Minibinder design against a bacterial Roadblock/LAMTOR2 domain-containing protein

The binder covers a surface of this Roadblock/LAMTOR2 domain-containing protein made up of two loops, a short piece of strand and parts of the adjoining helices. Hydrophobic and charged side chains lie side by side across it.

Target sequence: MALETHLAELKEIKGYKAAAIMNFTGEILAYDSIDKNINLDVVGATFNDIFRSAHDASQKIGLEACKETTINTPKGIIVMRCSGVDAKVHFHLIAILVADGNQALMKMKIEQIVPAIMKELS

Starting binder, 72 residues: GDIDEARRRAAGVKTRKQAREVRRYLYNLAREQVQLVRQGKLSMAELIEADNIIYQLDRYVQKLEQKYGVRQ

Co-folded model of the target and the binder:
């Protein structure tokens, strides 16, 4: 099963714009987008640095590794999820929604597909 | 190969400066692997294997960077 098939499961969520699976440097391994104006390479590079900073900050205060980060803006919502710092296969998943998108359902769906992606990459 | 060189560099880290230099090497190596896949010169399976090794080395060197950065 191709990695893109797992991302397609996110397309049913209200407000969906794009999603990508990235390595730890922010390089895109697979993606899906309904918005051609979103540059996923720029998104990966930029928001991967933000996610890594959140990870470092949470560890410094004793909360351990960052699992998930949500960024809310007037025009959109960005959800980022790590497969786990100690996962057999480490990757990041990013999803982008419009501002009134269903982020709660997106987060729940991401929790369901991360194990499936990890199993396929194992 | 490049992965063996990455392991040797990580094993030789003894200072904060060396840790930062090795982390830069690891970052560039991981990005290079992705470009090889895009060029059709590396499979996705090979990329995932290499990326995981490089990631684990980066985590190890990051801990050394922190250790040497705060040691008095």
């Amino acid at each position: 099963m191709a990695l893109e098939t797992h991302l397609a499961e996110l397309k049913e969520i209200k407000g969906y714009k794009a999603a990508a699976i990235m390595n730890f440097t922010g390089e895109i391994l697979a993606y899906d987008s309904i918005d051609k104006n979103i540059n996923l390479d720029v998104v990966g590079a930029t928001f991967n640095d933000i996610f890594r900073s959140a990870h470092d900050a949470s560890q410094k205060i004793g909360l351990e590794a960052c699992k998930e980060t949500t960024i809310n803006t007037p025009k959109g919502i960005i959800v980022m999820r790590c497969s786990g710092v100690d996962a057999k296969v480490h990757f990041h998943l990013i999803a982008i929604l419009v501002a009134d998108g269903n982020q709660a359902l997106m987060k729940m769906k991401i929790e369901q597909i991360v194990p499936a992606i990890m199993k396929e990459l194992s | 190969g490049d992965i063996d060189e990455a392991r040797r560099r990580a094993a030789g880290v003894k200072t904060r400066k060396q840790a930062r230099e090795v982390r830069r090497y690891l970052y560039n190596l991981a990005r290079e692997q992705v470009q090889l896949v895009r060029q059709g010169k590396l499979s996705m399976a090979e990329l995932i294997e290499a990326d995981n090794i490089i990631y684990q080395l980066d985590r190890y060197v990051q801990k050394l960077e922190q250790k040497y950065g705060v040691r008095q």

At the start, binder helix 2 runs along the target loop from N23 to I28. Helix 3 meets both that loop and the target loop from V85 to H90. Each trial mutates the best design so far, called the template, and is compared with it. All structures and effects come from computational prediction of the interface, and none has been confirmed by experiment.

1. Y55H, Q56E and Q62N together are expected to reduce affinity sharply. In the template, binder Y55 rests against target F24 and H90 and hydrogen bonds to H90 and the V85 backbone, while binder Q62 hydrogen bonds to target D56. Binder Q56 has no stable partner. The mutant cannot be placed reliably on the target, so its contacts offer no explanation.

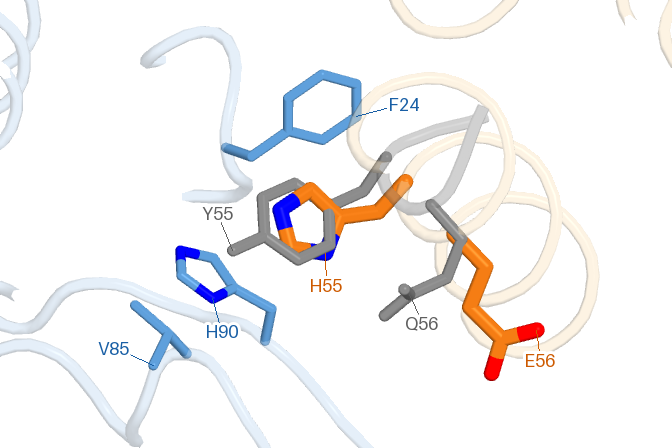
Y55H and Q56E with target F24, V85 and H90, showing old side chains in gray, new ones in orange and target residues in blue. In every panel, a dashed line is a polar contact in that particular model; a bond that most other predictions lack is treated as absent in the text.

2. Y55L with R59M gives a poorer predicted binder. Binder L55 still lies against target F24 and H90 but cannot form the tyrosine's hydrogen bonds. Binder M59 only grazes target V85, giving up the arginine's hydrogen bond to that backbone and its salt bridge to target D86. The cost could come from losing the ring, the polar contacts or both.

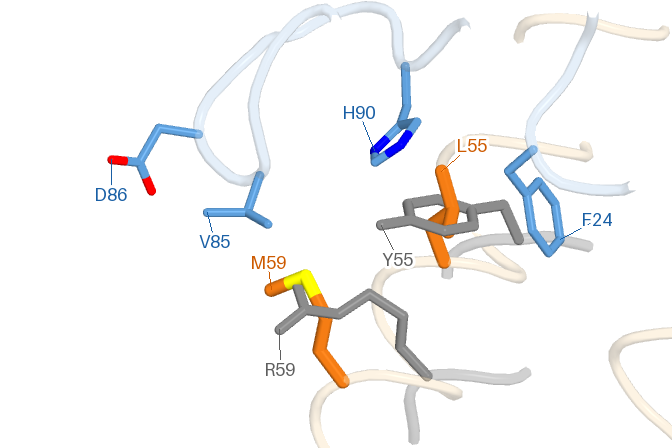
Y55L and R59M with target F24, V85, D86 and H90.

3. With I48A and K63Q, predicted affinity decreases. Binder A48 still reaches target L121, and position 63 has no stable contact in either form. Elsewhere, binder V34 gains target L29 and binder M44 gains target L3 and L121, but binder Y55 loses its hydrogen bond to the target V85 backbone. The smaller side chain at 48 may let the helices settle less favorably.

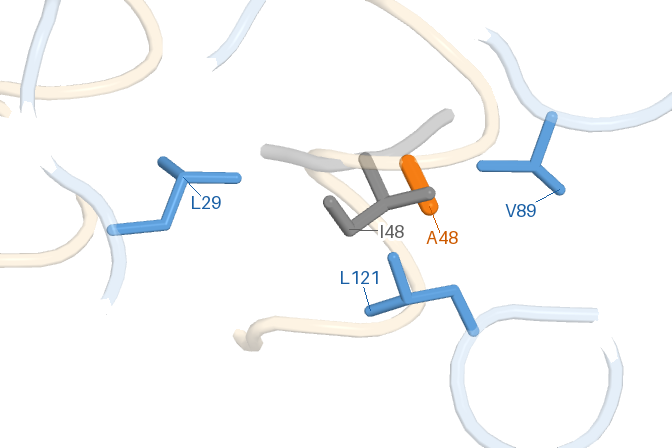
I48A with target L29, V89 and L121.

4. The pair A30P and R31K is predicted to be damaging. Binder position 30 shifts its contact from target F24 to T25. Binder K31 touches target E27 without the arginine's salt bridge, and binder R38 loses its bridge to E27 too. Proline lacks the backbone NH that a helix relies on, so distortion of helix 2 is a plausible cause.

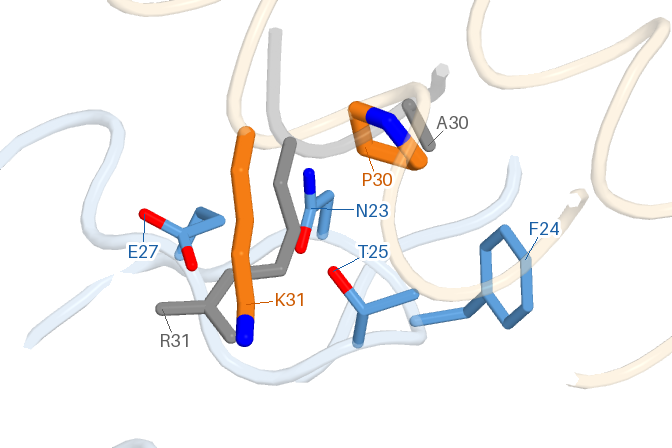
A30P and R31K with target N23, F24, T25 and E27.

5. Q35A, I48A and Q56E make a much poorer predicted binder. In the template, binder Q35 brushes target E27 and binder I48 sits against target L121, but no dependable bound arrangement emerges for the mutant. Trial 1 shares both this result and Q56E, which suggests that added negative charge, perhaps near target D86, is unfavorable. Neither trial isolates that mutation.

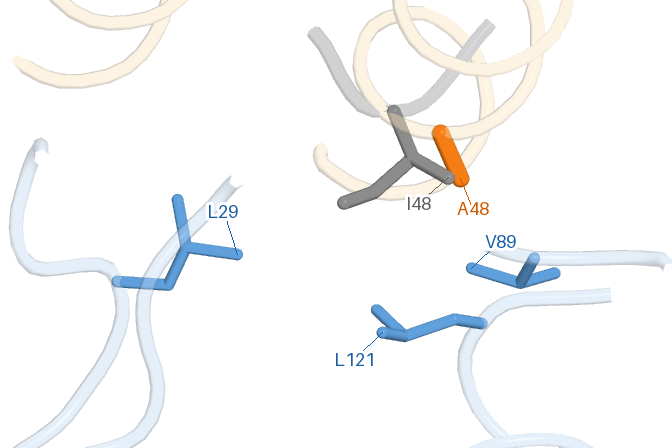
I48A with target L29, V89 and L121.

6. Y27S and R38M are expected to reduce affinity. Binder Y27 lies on target T25 and hydrogen bonds to its backbone, whereas the short serine hardly reaches it. Binder R38 forms a salt bridge with target E27 and a hydrogen bond to the I28 backbone, and neutral methionine replaces neither. Both mutations probably loosen helix 2 from this loop.

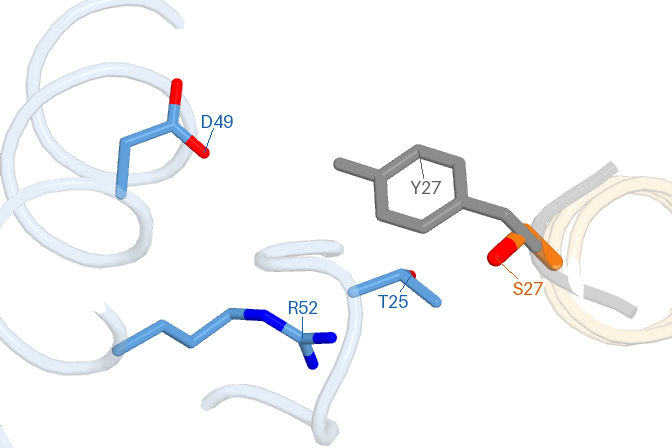
Y27S with target T25, D49 and R52.

7. Predicted affinity decreases steeply with A30N and Y55Q. Binder A30 and Y55 both touch target F24 in the template, and polar amides are likely to be poor partners for that hydrophobic ring. This reading rests on the old contacts alone, because the mutant's position on the target is uncertain.

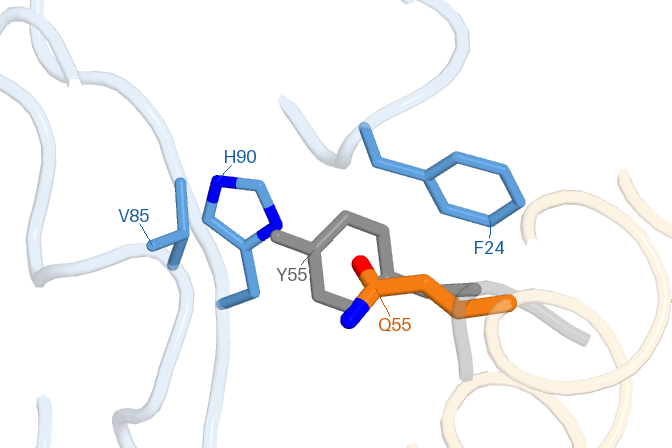
Y55Q with target F24, V85 and H90.

8. Y27F and R31K are expected to enhance affinity. Binder F27 gives up the hydrogen bond to the target T25 backbone but now touches both F24 and T25. Binder K31 stays against target T25 and E27 without the salt bridge, and a new bridge joins binder D58 to target R52. Better seating of the ring may outweigh the lost polar contacts, although the two mutations cannot be separated. Both enter the template.

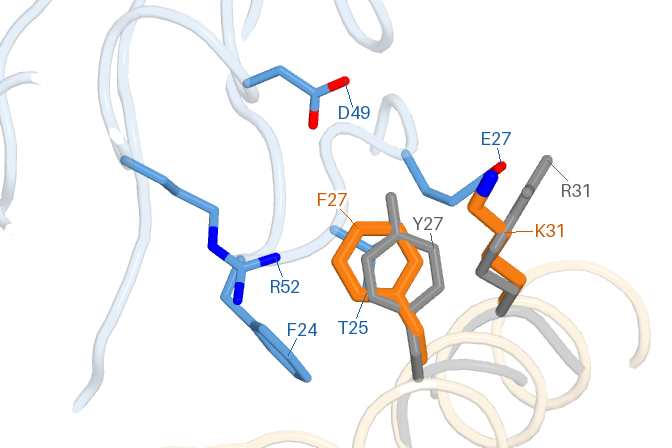
Y27F and R31K with target F24, T25, E27, D49 and R52.

9. F27L with I54M yields a poorer predicted binder. Binder L27 keeps target T25 but loses F24, while binder M54 touches target F24 as the isoleucine does. Binder K31 also parts from target T25, and binder Y55 loses its hydrogen bond to target H90. Leucine may cover this loop less well than a flat ring, though the more flexible methionine could contribute.

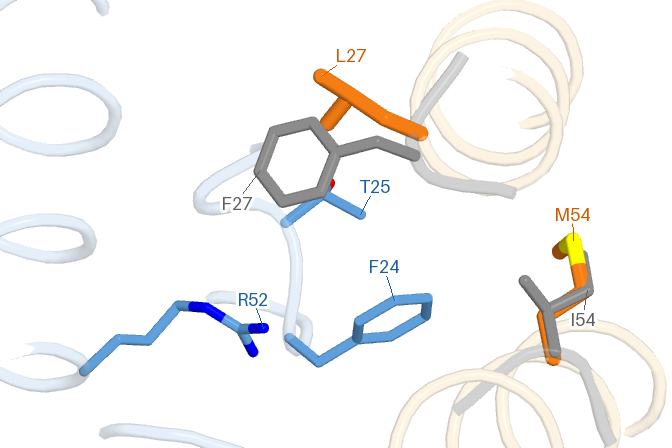
F27L and I54M with target F24, T25 and R52.

10. N52W and Y55F are predicted to be tolerated, with affinity about unchanged. Binder W52 lies against target K88, which the asparagine only skims. Binder F55 loses the tyrosine's hydrogen bonds but nestles among target F24, V85 and H90. Binder V34 gains target L29, while binder D51 and D58 lose packing against target N23 and F24, respectively. Gains and losses appear to cancel, and the template stays as it is.

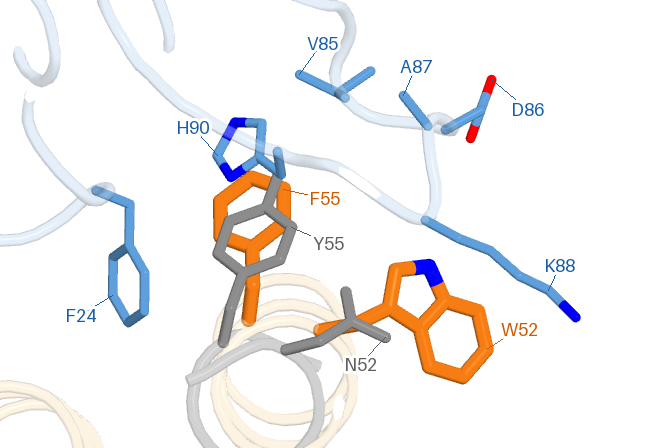
Y55F and N52W with target F24, V85, K88 and H90.

11. The combination of K31Q and V34A is predicted to be severely damaging. Binder Q31 keeps target T25 but loses E27. Binder A34 still touches target E27, while binder R38 loses its hydrogen bond to the target I28 backbone. Removing positive charge and hydrophobic bulk together probably weakens the fit around this acidic part of the loop.

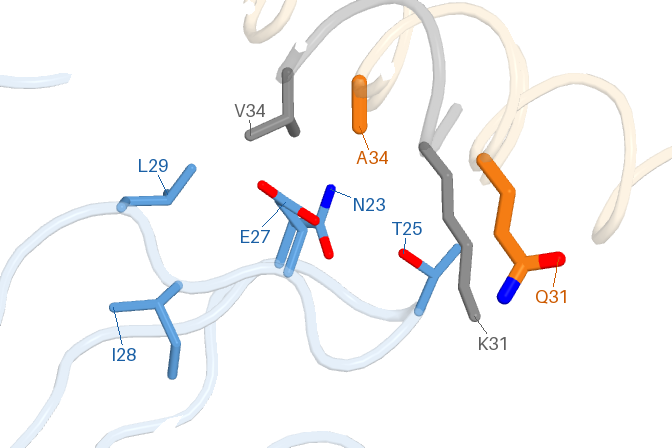
K31Q and V34A with target N23, T25, E27, I28 and L29.

12. With A30G, N52W and Y55F, predicted affinity increases. Binder W52 and F55 make the same contacts as in trial 10, so the difference traces to A30G, at least alongside those two. Glycine trades the alanine's contact with target F24 for a backbone hydrogen bond to target N23. Binder V34 now also reaches target N23, and binder R23 forms a salt bridge with target D56. Losing the methyl group may let helix 2 approach the loop more closely. All three mutations enter the template.

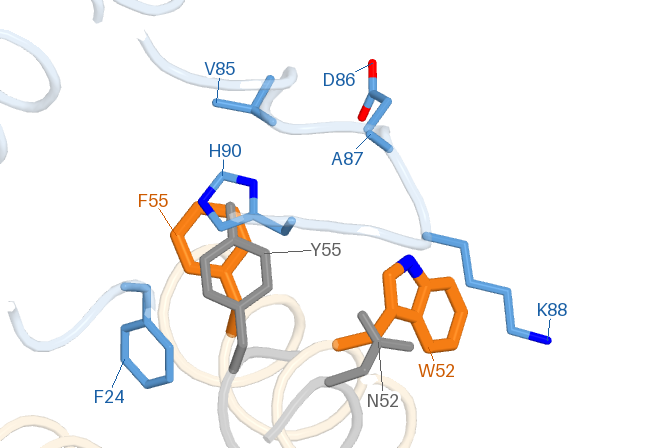
Y55F and N52W with target F24, V85, K88 and H90.

13. R16L and Q35R leave predicted affinity essentially level. Binder position 16 has no lasting target contact as either residue. Binder Q35 only brushes target E27, and arginine finds no stable partner there despite its complementary charge. Both positions seem peripheral, and the template is kept.

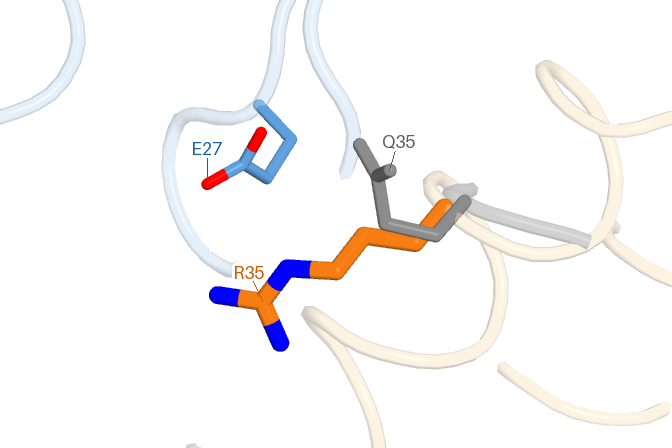
Q35R with target E27.

14. R16L with Q62S is predicted to be tolerated, without a clear gain. Binder L16 again stays out of the interface. Binder Q62 rests on target D56, whereas serine makes only glancing contact with target D56 and Q59. A new hydrogen bond from binder Q66 to the target D56 backbone may compensate. Neither mutation is carried forward.

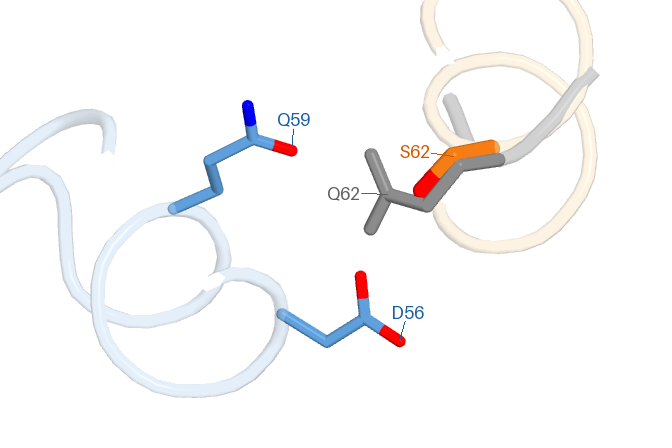
Q62S with target D56 and Q59.

15. R23K, K31R and R59I are expected to reduce affinity greatly. Binder K23 loses the salt bridge to target D56. Binder I59 still touches target V85 but forms neither the hydrogen bond to its backbone nor the bridge to target D86. Binder R31 matches the contacts of K31, which in this template include a salt bridge to target E27, so the lost arginines at 23 and 59 are the likelier causes.

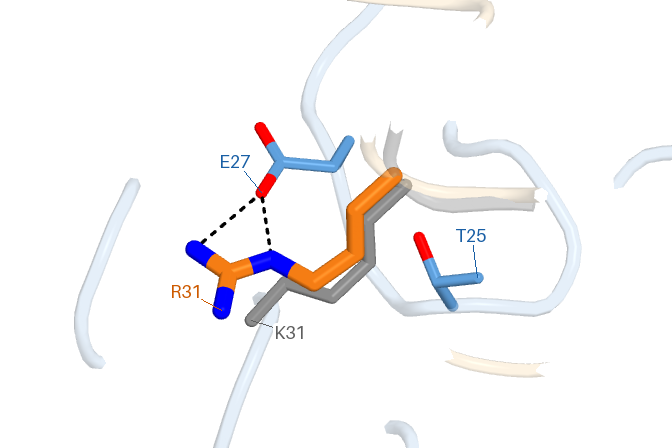
K31R with target T25 and E27.

16. L26Y, F27M and D58N produce a far poorer predicted binder. Binder position 26 only skims target F24 before and after. Binder M27 touches target F24 and T25 instead of T25 and R52, and neutral binder N58 loses the salt bridge to target R52. Binder R23 also loses its bridge to target D56, and binder G30 and V34 lose target N23. Releasing target R52 may unsettle the wider interface, though no single mutation can be blamed.

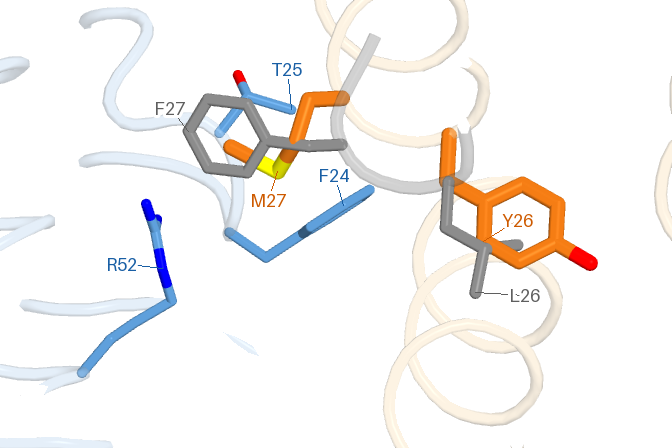
F27M and L26Y with target F24, T25 and R52.

The best design overall is the template from trial 12. It carries Y27F, A30G, R31K, N52W and Y55F, and is a much better predicted binder than the starting design.

Final sequence: GDIDEARRRAAGVKTRKQAREVRRYLFNLGKEQVQLVRQGKLSMAELIEADWIIFQLDRYVQKLEQKYGVRQ

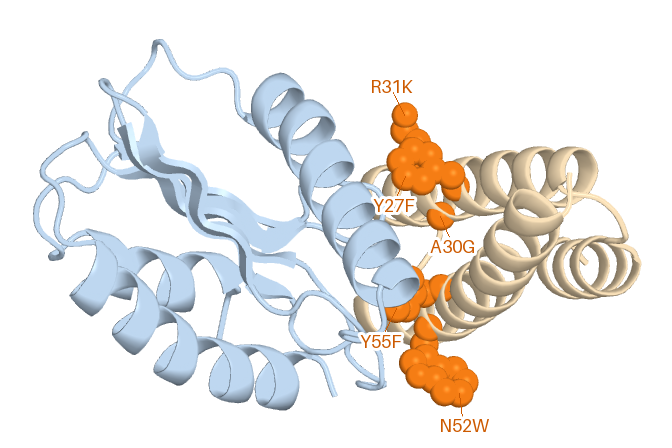
The final complex, with the target in pale blue, the binder in pale orange and side chains that differ from the start as orange spheres.

The predictions favor a binder that surrounds target F24 and T25 with nonpolar side chains and pairs up the charges nearby. On helix 2, this means phenylalanine at 27 over target T25 and R52, glycine at 30 beside target N23, and valine at 34 against target L29. On helix 3, it means isoleucine at 48 against target V89 and L121, isoleucine at 54 on target F24, and an aromatic ring at 55 among target F24, V85 and H90. That ring's hydroxyl appears dispensable, at least with binder W52 lying on target K88.

Around this center, the favored design sets binder K31 and R38 against target E27, binder R59 against target D86, binder R23 against target D56 and binder D58 against target R52. Binder positions 16, 35 and 62 accept some variation. The predictions disfavor neutralizing the paired charges, removing the rings at 27 or 55, shrinking 34 or 48, and placing proline or asparagine at 30 or glutamate at 56, although each of these cautions rests on mutations made in combination.